Redesigning an antibody Fv against a Streptomyces DUF2004 protein

The target was a DUF2004 domain-containing protein from Streptomyces.

Target sequence: MLLLGTGDRVQARRLLPRLRRAVEDSAVLQQRAVEAVVHRFSTAPPTEEELTQSHADLLLDTVVVDDEREVVLHLNDSCGEHIMDGYWPAVRFDAQNQVADVTIET

Starting Fv, numbered sequentially along each chain: VH: QVQLQQPGAELVRPGASVKLSCKASGYTFTNHNMNWFKQRPDQGLEWIGRIHTGDGDTHYNQKFKDKAILTVDRSSSTAYMQLSSLTSEDSAVYYCTRTKFEDGDIIGLAYWGQGTSVTVSS VL: DVVMTQTPLSLPVSLGDQASISCRSSQTFKHILQLLFLHWYLQKPGQSPKLLIYKVSERASGVPDRFSGSGSGTDFTLKISRVEAEDLGVYFCSQEFKTPITFGGGTKLEIK

Backbone model:
Amino acid sequence: MLLLGTGDRVQARRLLPRLRRAVEDSAVLQQRAVEAVVHRFSTAPPTEEELTQSHADLLLDTVVVDDEREVVLHLNDSCGEHIMDGYWPAVRFDAQNQVADVTIET
Amino acid sequence: QVQLQQPGAELVRPGASVKLSCKASGYTFTNHNMNWFKQRPDQGLEWIGRIHTGDGDTHYNQKFKDKAILTVDRSSSTAYMQLSSLTSEDSAVYYCTRTKFEDGDIIGLAYWGQGTSVTVSS
Amino acid sequence: DVVMTQTPLSLPVSLGDQASISCRSSQTFKHILQLLFLHWYLQKPGQSPKLLIYKVSERASGVPDRFSGSGSGTDFTLKISRVEAEDLGVYFCSQEFKTPITFGGGTKLEIK
């Protein structure tokens, strides 16, 4: 799903370029997002098994652009089996596609 | 600061219904799920369901889907659970509870009401 | 449903003893995000449950360092290094990553 964080047509036009760039970069952003989630919440350096499982289980669900510079990726489960019922990780990227924040949202 | 207030006791007759309240304070009521649990003496806690207080979206334990209805009154920051067709099996303490979040991290069910003791008198 | 099985059901101790409570899940916590939702609660008589340990091993605010949690996969443990009188009550483990949310049956910590 692709979302603009505004209902205003003028602001939506200003946000569209960032959304298009995020879509073009979506494979790289998704990979970085999954890795950022694992690093954020692992109690030790992630194992290869944890990373492999997370890349298989955490898929890009929604791209949100609410700012001309930043983008948020919402991750969710693979194939309808929820990893966490009612919660999902979210990863915010800055203008250089670097991770700025990782959260669990509801 | 976060508080969930529940009435202490309800005495009800078999076959009747009861509507239990959970008045929330100390946070933005509409931003969180409210969970409900049943606990009978010498038994564990059973999750009944949850309601997102902002949009009213509900998820029920299948065991309780024909027993409980979760609702909210946003103007009074109060969550409700209606229990129907009461029997002695419904005599229990019922809790409302909320997950605590801190800095984008999940802490768990840190906020509990004091519980409402429901007695179904035959 | 994810079934959480606690042992023992009753744990008599002397004050100052170490106590160990086991919690076994019917489903493996395969993903690290699922471990964020493995918690322990203490319920004293006449009180609501209180969050004690979250994310397998993190102590909630105000919980003394004599409490520790550990585990992975299907097997999780709560330890109390030196039991004090205020530690008496019923301990529950929980999983909260999958609905229905499920608690263990409880372990009553009591004086010999």

All structures and binding changes were predicted computationally, and none was confirmed by measurement.

The first mutant was light-chain K30D+L33Y. Lys30 had grazed target Gln53, while Leu33 sat against target Val37, Phe41, Leu58 and Met84. Predicted affinity declined from the baseline, here the starting design. No reliable pose emerged, but tyrosine may have been too large or polar for that hydrophobic pocket.

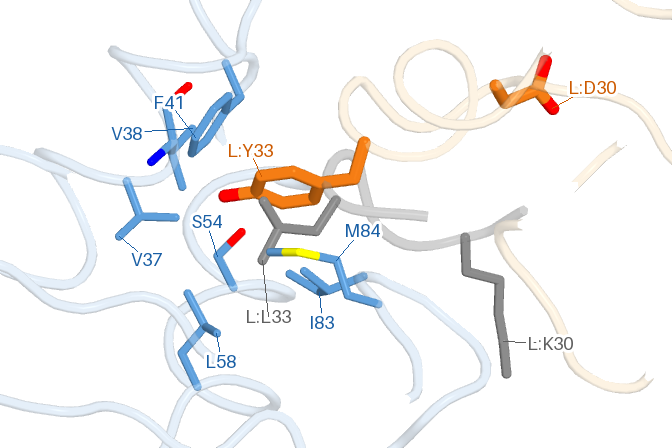
Light-chain K30D+L33Y near target Val37, Phe41, Leu58 and Met84, with old side chains gray, new ones orange and target residues blue. These views use one predicted model apiece and draw its polar contacts as dashes; only those that persist from model to model count as bonds in the text.

Heavy-chain R50Y+G104V replaced an arginine that brushed target Asp85 and Gly86, and a CDR-H3 glycine hydrogen-bonded backbone to backbone with target Ile104. According to the prediction, it bound far worse than the baseline. Its placement was uncertain, though a branched valine could have obstructed that backbone pairing.

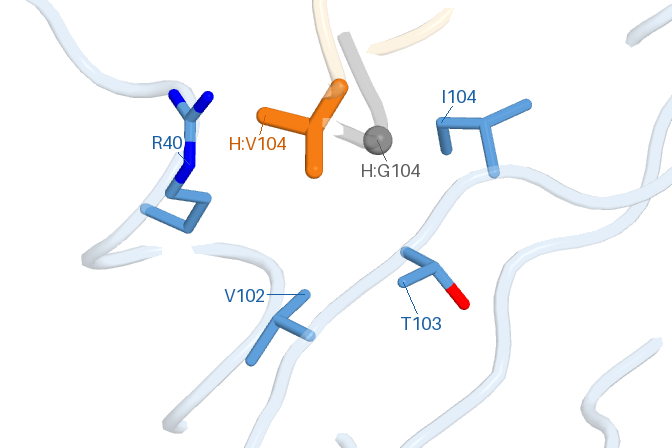
Heavy-chain G104V near target Arg40, Val102, Thr103 and Ile104.

Next came heavy-chain D105G + light-chain L36M. The aspartate had lightly touched target Arg40 and Phe41, and the leucine rested on target Phe41 and Ile104. The computed consequence for complex formation was a large loss. Without a trustworthy pose, the contacts could not explain it.

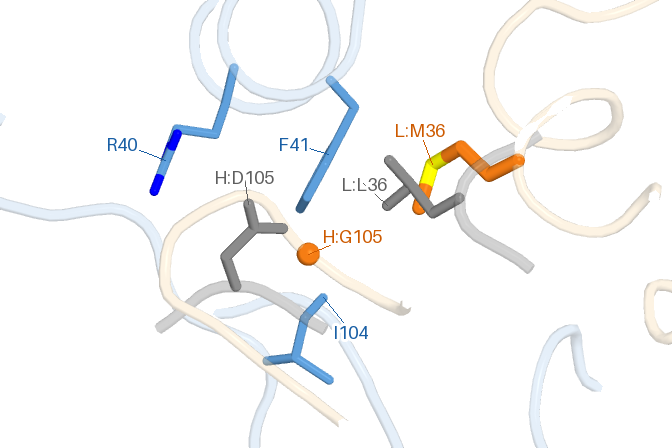
Heavy-chain D105G + light-chain L36M near target Arg40, Phe41 and Ile104.

Light-chain K30P changed only the CDR-L1 lysine beside target Gln53. Modelled affinity fell below the baseline. Proline made no lasting contact, and heavy-chain Ile106 lost its packing against target Tyr87, so a stiffer loop may have shifted the wider interface.

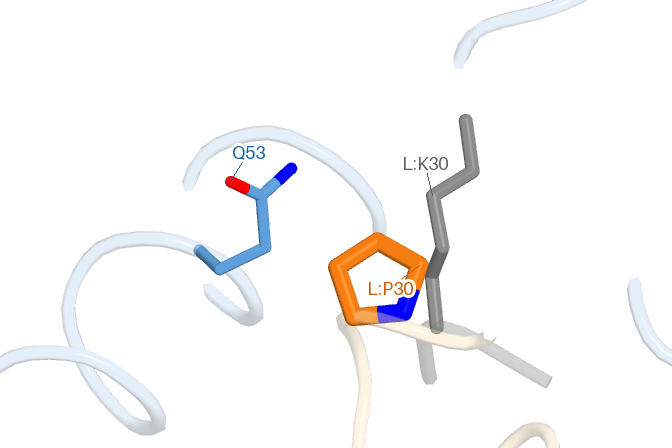
Light-chain K30P beside target Gln53.

Heavy-chain H32D+R50K altered a CDR-H1 histidine with no stable target contact and the CDR-H2 arginine near target Asp85 and Gly86. This mutant was predicted to bind better and became the baseline. Asp32 just reached target Thr106, Lys50 kept the arginine's faint contacts, and light-chain Thr99 stopped packing against target Asp85. These small shifts did not explain the gain.

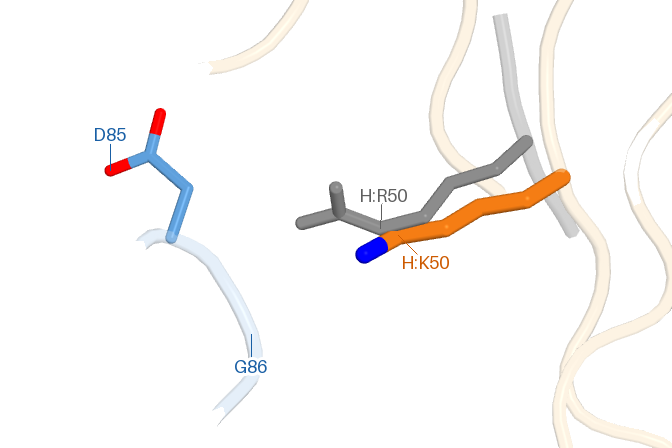
Heavy-chain R50K beside target Asp85 and Gly86.

Light-chain I32F replaced a CDR-L1 isoleucine lying against target Val38, Ser42 and Glu50. The predicted effect on binding was a gain, and the replacement was carried forward. Phenylalanine covered target Val37, Val38, Phe41 and Ser42, probably matching this hydrophobic helix face better with its broad ring.

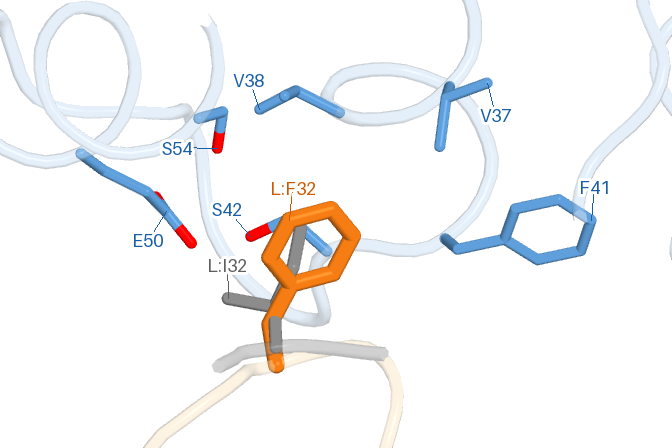
Light-chain I32F near target Val37, Val38, Phe41 and Ser42.

Light-chain F32Y+L36F added a hydroxyl to that ring and enlarged the leucine on target Phe41 and Ile104. Predicted affinity dropped steeply from the baseline. No dependable pose was found; crowding around target Phe41, which both old residues touched, was one possible cause.

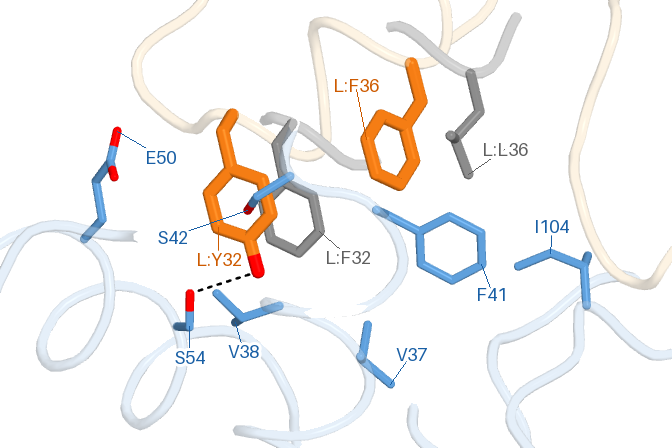
Light-chain F32Y+L36F near target Val38, Phe41 and Ile104.

Light-chain F32G+L36F instead removed the ring from the target helix, with the same replacement beside target Phe41 and Ile104. According to the prediction, it bound far worse than the baseline. The pose was again unresolved. The shared L36F was a suspect, but it was never tested alone.

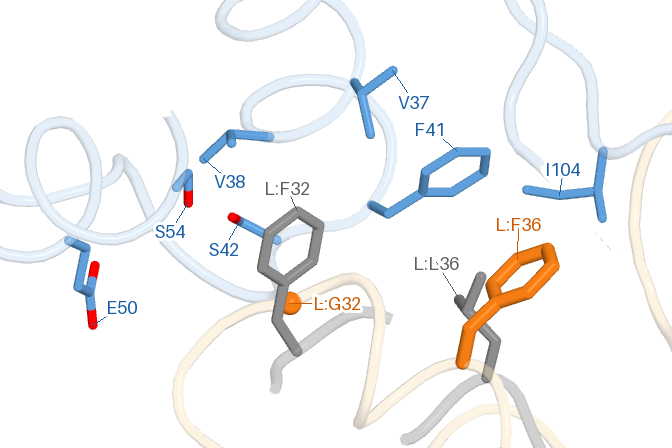
Light-chain F32G+L36F near target Val37, Phe41 and Ile104.

Heavy-chain N33F+K50R replaced an asparagine that now only skimmed target Thr106 and a lysine by then lacking steady contact. The computed result was a gain in binding, making this the baseline. Phe33 lay against target Gly86, Tyr87 and Thr106, and the restored Arg50 hydrogen-bonded to the backbone of target Asp85. Either the added packing or the bond could have been responsible.

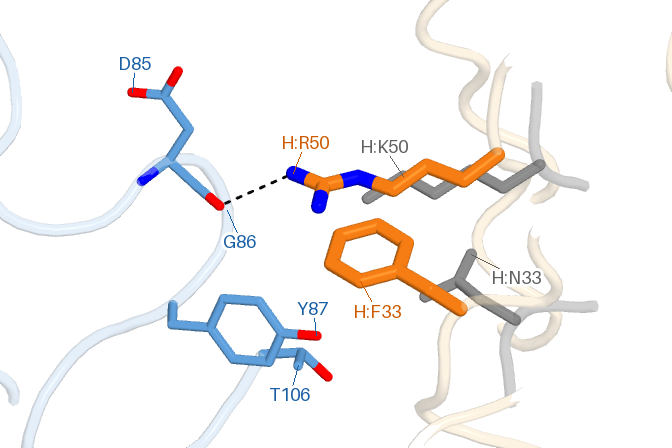
Heavy-chain N33F+K50R near target Asp85, Gly86, Tyr87 and Thr106.

Heavy-chain I106Q + light-chain F32L changed the isoleucine on target Tyr87 and the ring on the target helix. Expected affinity declined from the baseline. Glutamine found no stable partner, and heavy-chain Gly104 lost its backbone bond to target Ile104. Leucine touched target Val38, Phe41 and Glu50 but missed Val37 and Ser42. Reduced hydrophobic packing at either site could have contributed.

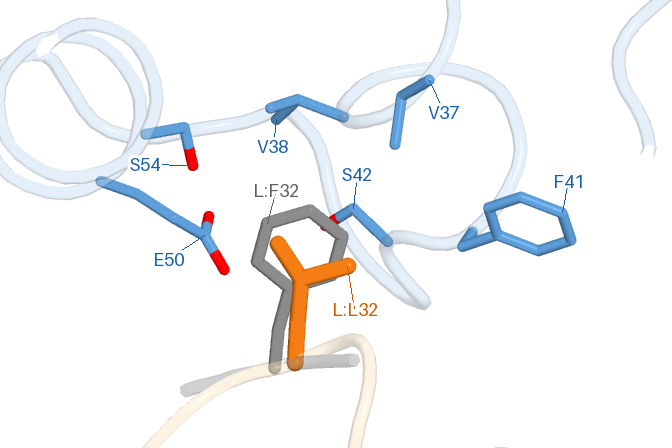
Light-chain F32L near target Val38, Phe41 and Glu50.

Light-chain F32R put a charge where the ring had covered target Val37, Val38, Phe41 and Ser42. It was predicted to bind worse than the baseline. Arginine formed a salt bridge with target Glu50, leaned on Pro46, and hydrogen-bonded to Ser42 and the backbone of Ala44 and Pro45. Polar contacts must compete with water, and these apparently did not repay the lost hydrophobic packing.

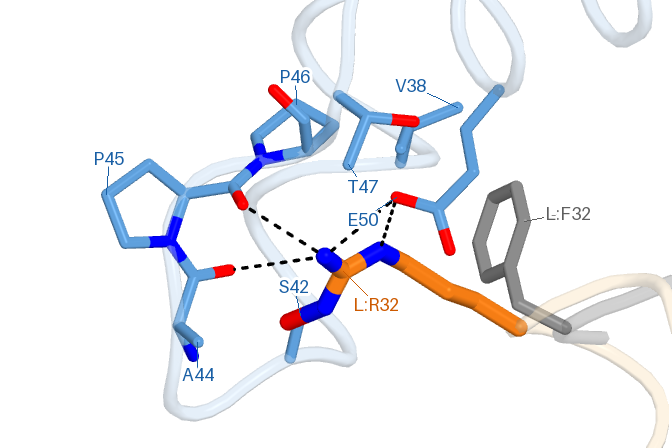
Light-chain F32R near target Ser42, Ala44, Pro45, Pro46 and Glu50.

Heavy-chain D105W + light-chain Q34M replaced the aspartate grazing target Arg40 and Phe41, and a glutamine that lay on target Ile83 and hydrogen-bonded to its backbone. The modelled consequence for binding was a loss. Tryptophan settled against target Arg40 and Phe41, methionine kept the packing without the bond, and light-chain Leu33 came off target Val37. Those losses may have outweighed the new contact.

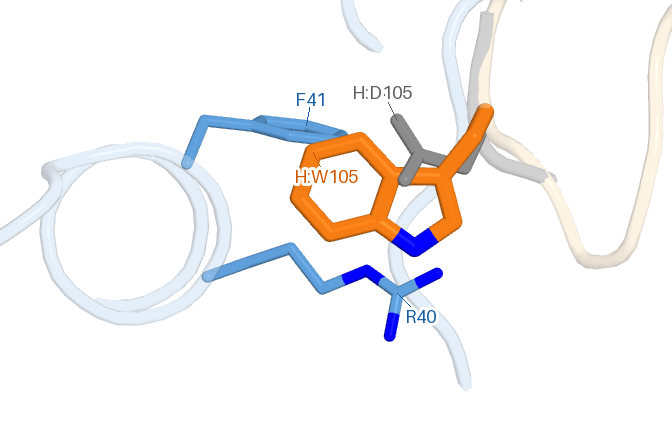
Heavy-chain D105W beside target Arg40 and Phe41.

Light-chain L36T+F37Q put polar residues in place of the leucine on target Phe41 and Ile104 and the phenylalanine on target Met84 and Tyr87. Predicted affinity fell from the baseline. Threonine only brushed target Phe41 and Met84, glutamine retained just Met84, and light-chain Leu33 left target Leu58. Heavy-chain Asp105 gained a salt bridge to target Arg40 and light-chain Phe97 reached target Met84, seemingly too little to offset the thinner hydrophobic cover.

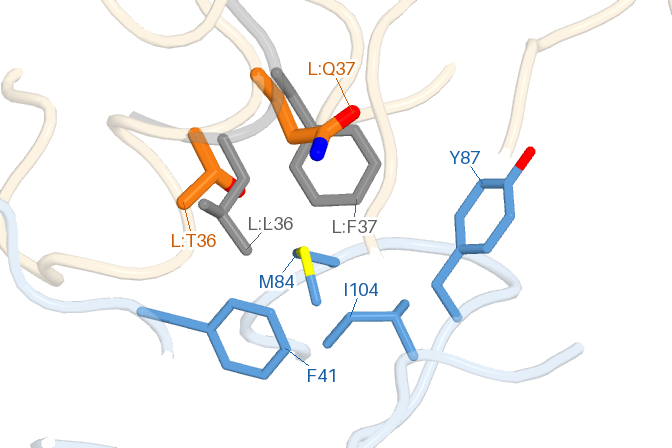
Light-chain L36T+F37Q near target Phe41, Met84, Tyr87 and Ile104.

Light-chain F32P+K98R changed the ring on the target helix and a CDR-L3 lysine salt-bridged to target Glu81. The prediction had it binding worse than the baseline. Proline merely grazed target Ser42 and Glu50. Arginine switched to target Asp85 and the backbone of His82, while heavy-chain Asp105 paired with target Arg40. Losing the ring was a plausible cause, though not an isolated one.

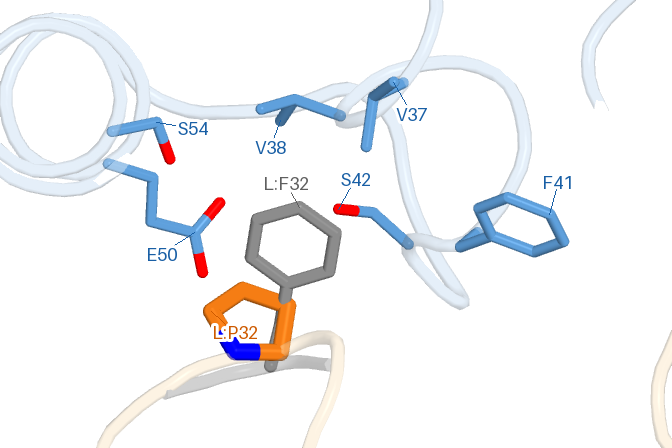
Light-chain F32P near target Phe41, Ser42 and Glu50.

Light-chain F32P+T99L combined the same ring replacement with a change to the threonine that bonded target Asp85 through both backbone and side chain. The computed effect on complex formation was a large loss. Proline scarcely reached target Ser42, and leucine lay against target Asp85, keeping only the backbone bond. Comparison with the previous mutant suggested a cost to giving that carboxylate a nonpolar neighbor in place of a hydroxyl.

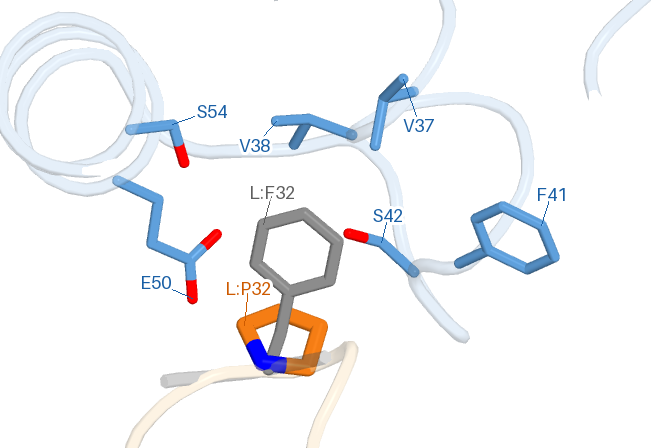
Light-chain F32P near target Val37, Val38 and Ser42.

Heavy-chain D32K + light-chain F37E reversed the charge beside target Thr106 and replaced the ring on target Met84 and Tyr87. Predicted affinity declined from the baseline. Lysine held no contact and glutamate only skimmed the ring's former partners, although light-chain Leu33 picked up target Pro89. A carboxylate was probably ill suited to that largely nonpolar patch.

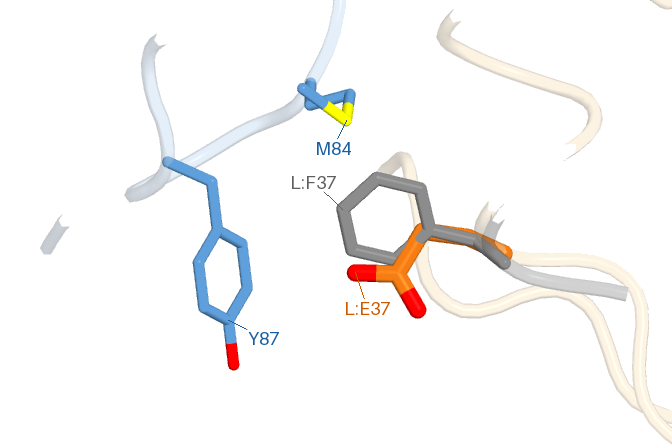
Light-chain F37E beside target Met84 and Tyr87.

The best design overall carried heavy-chain H32D+N33F and light-chain I32F, with heavy-chain Arg50 restored. It was predicted to bind far better than the start, with moderate confidence in the modelled interface.

Final sequence: VH: QVQLQQPGAELVRPGASVKLSCKASGYTFTNDFMNWFKQRPDQGLEWIGRIHTGDGDTHYNQKFKDKAILTVDRSSSTAYMQLSSLTSEDSAVYYCTRTKFEDGDIIGLAYWGQGTSVTVSS VL: DVVMTQTPLSLPVSLGDQASISCRSSQTFKHFLQLLFLHWYLQKPGQSPKLLIYKVSERASGVPDRFSGSGSGTDFTLKISRVEAEDLGVYFCSQEFKTPITFGGGTKLEIK

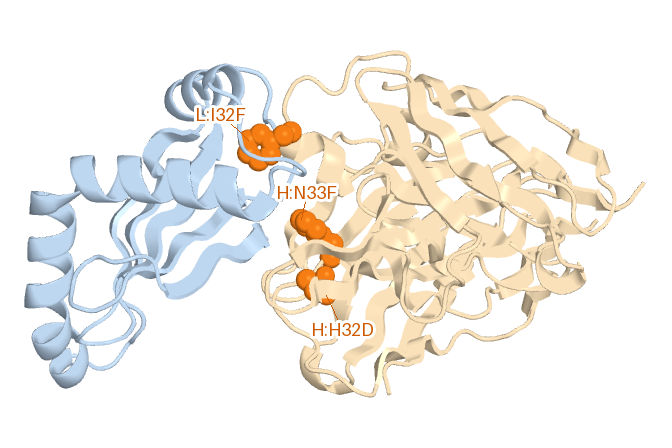
The final complex, with the target pale blue, the binder pale orange and side chains that differ from the start as orange spheres.

Overall, the predictions favored hydrophobic cover for the target's Val37, Val38 and Phe41 helix face and for its Met84, Tyr87 and Ile104. Light-chain Phe32, Leu33, Leu36 and Phe37 supplied it, with heavy-chain Phe33, Phe101 and Ile106 gathered around target Tyr87. Only light-chain Phe32 was shown to improve predicted binding on its own.

The favored polar partners were light-chain Gln34 for the backbone of target Ile83, light-chain Lys98 for target Glu81, and light-chain Thr99 and heavy-chain Arg50 for target Asp85. Heavy-chain Asn31 and His52 bonded to target Thr106, while heavy-chain Gly104 and light-chain Phe97 paired with the target's backbone.

The predictions argued against proline at light-chain position 30 and arginine at 32. More tentatively, since these replacements came in pairs, they disfavored enlarging heavy-chain Gly104 or light-chain Leu33, replacing light-chain Leu36, making the hydrophobic contacts smaller or polar, and trading hydrogen-bonding side chains for nonpolar ones.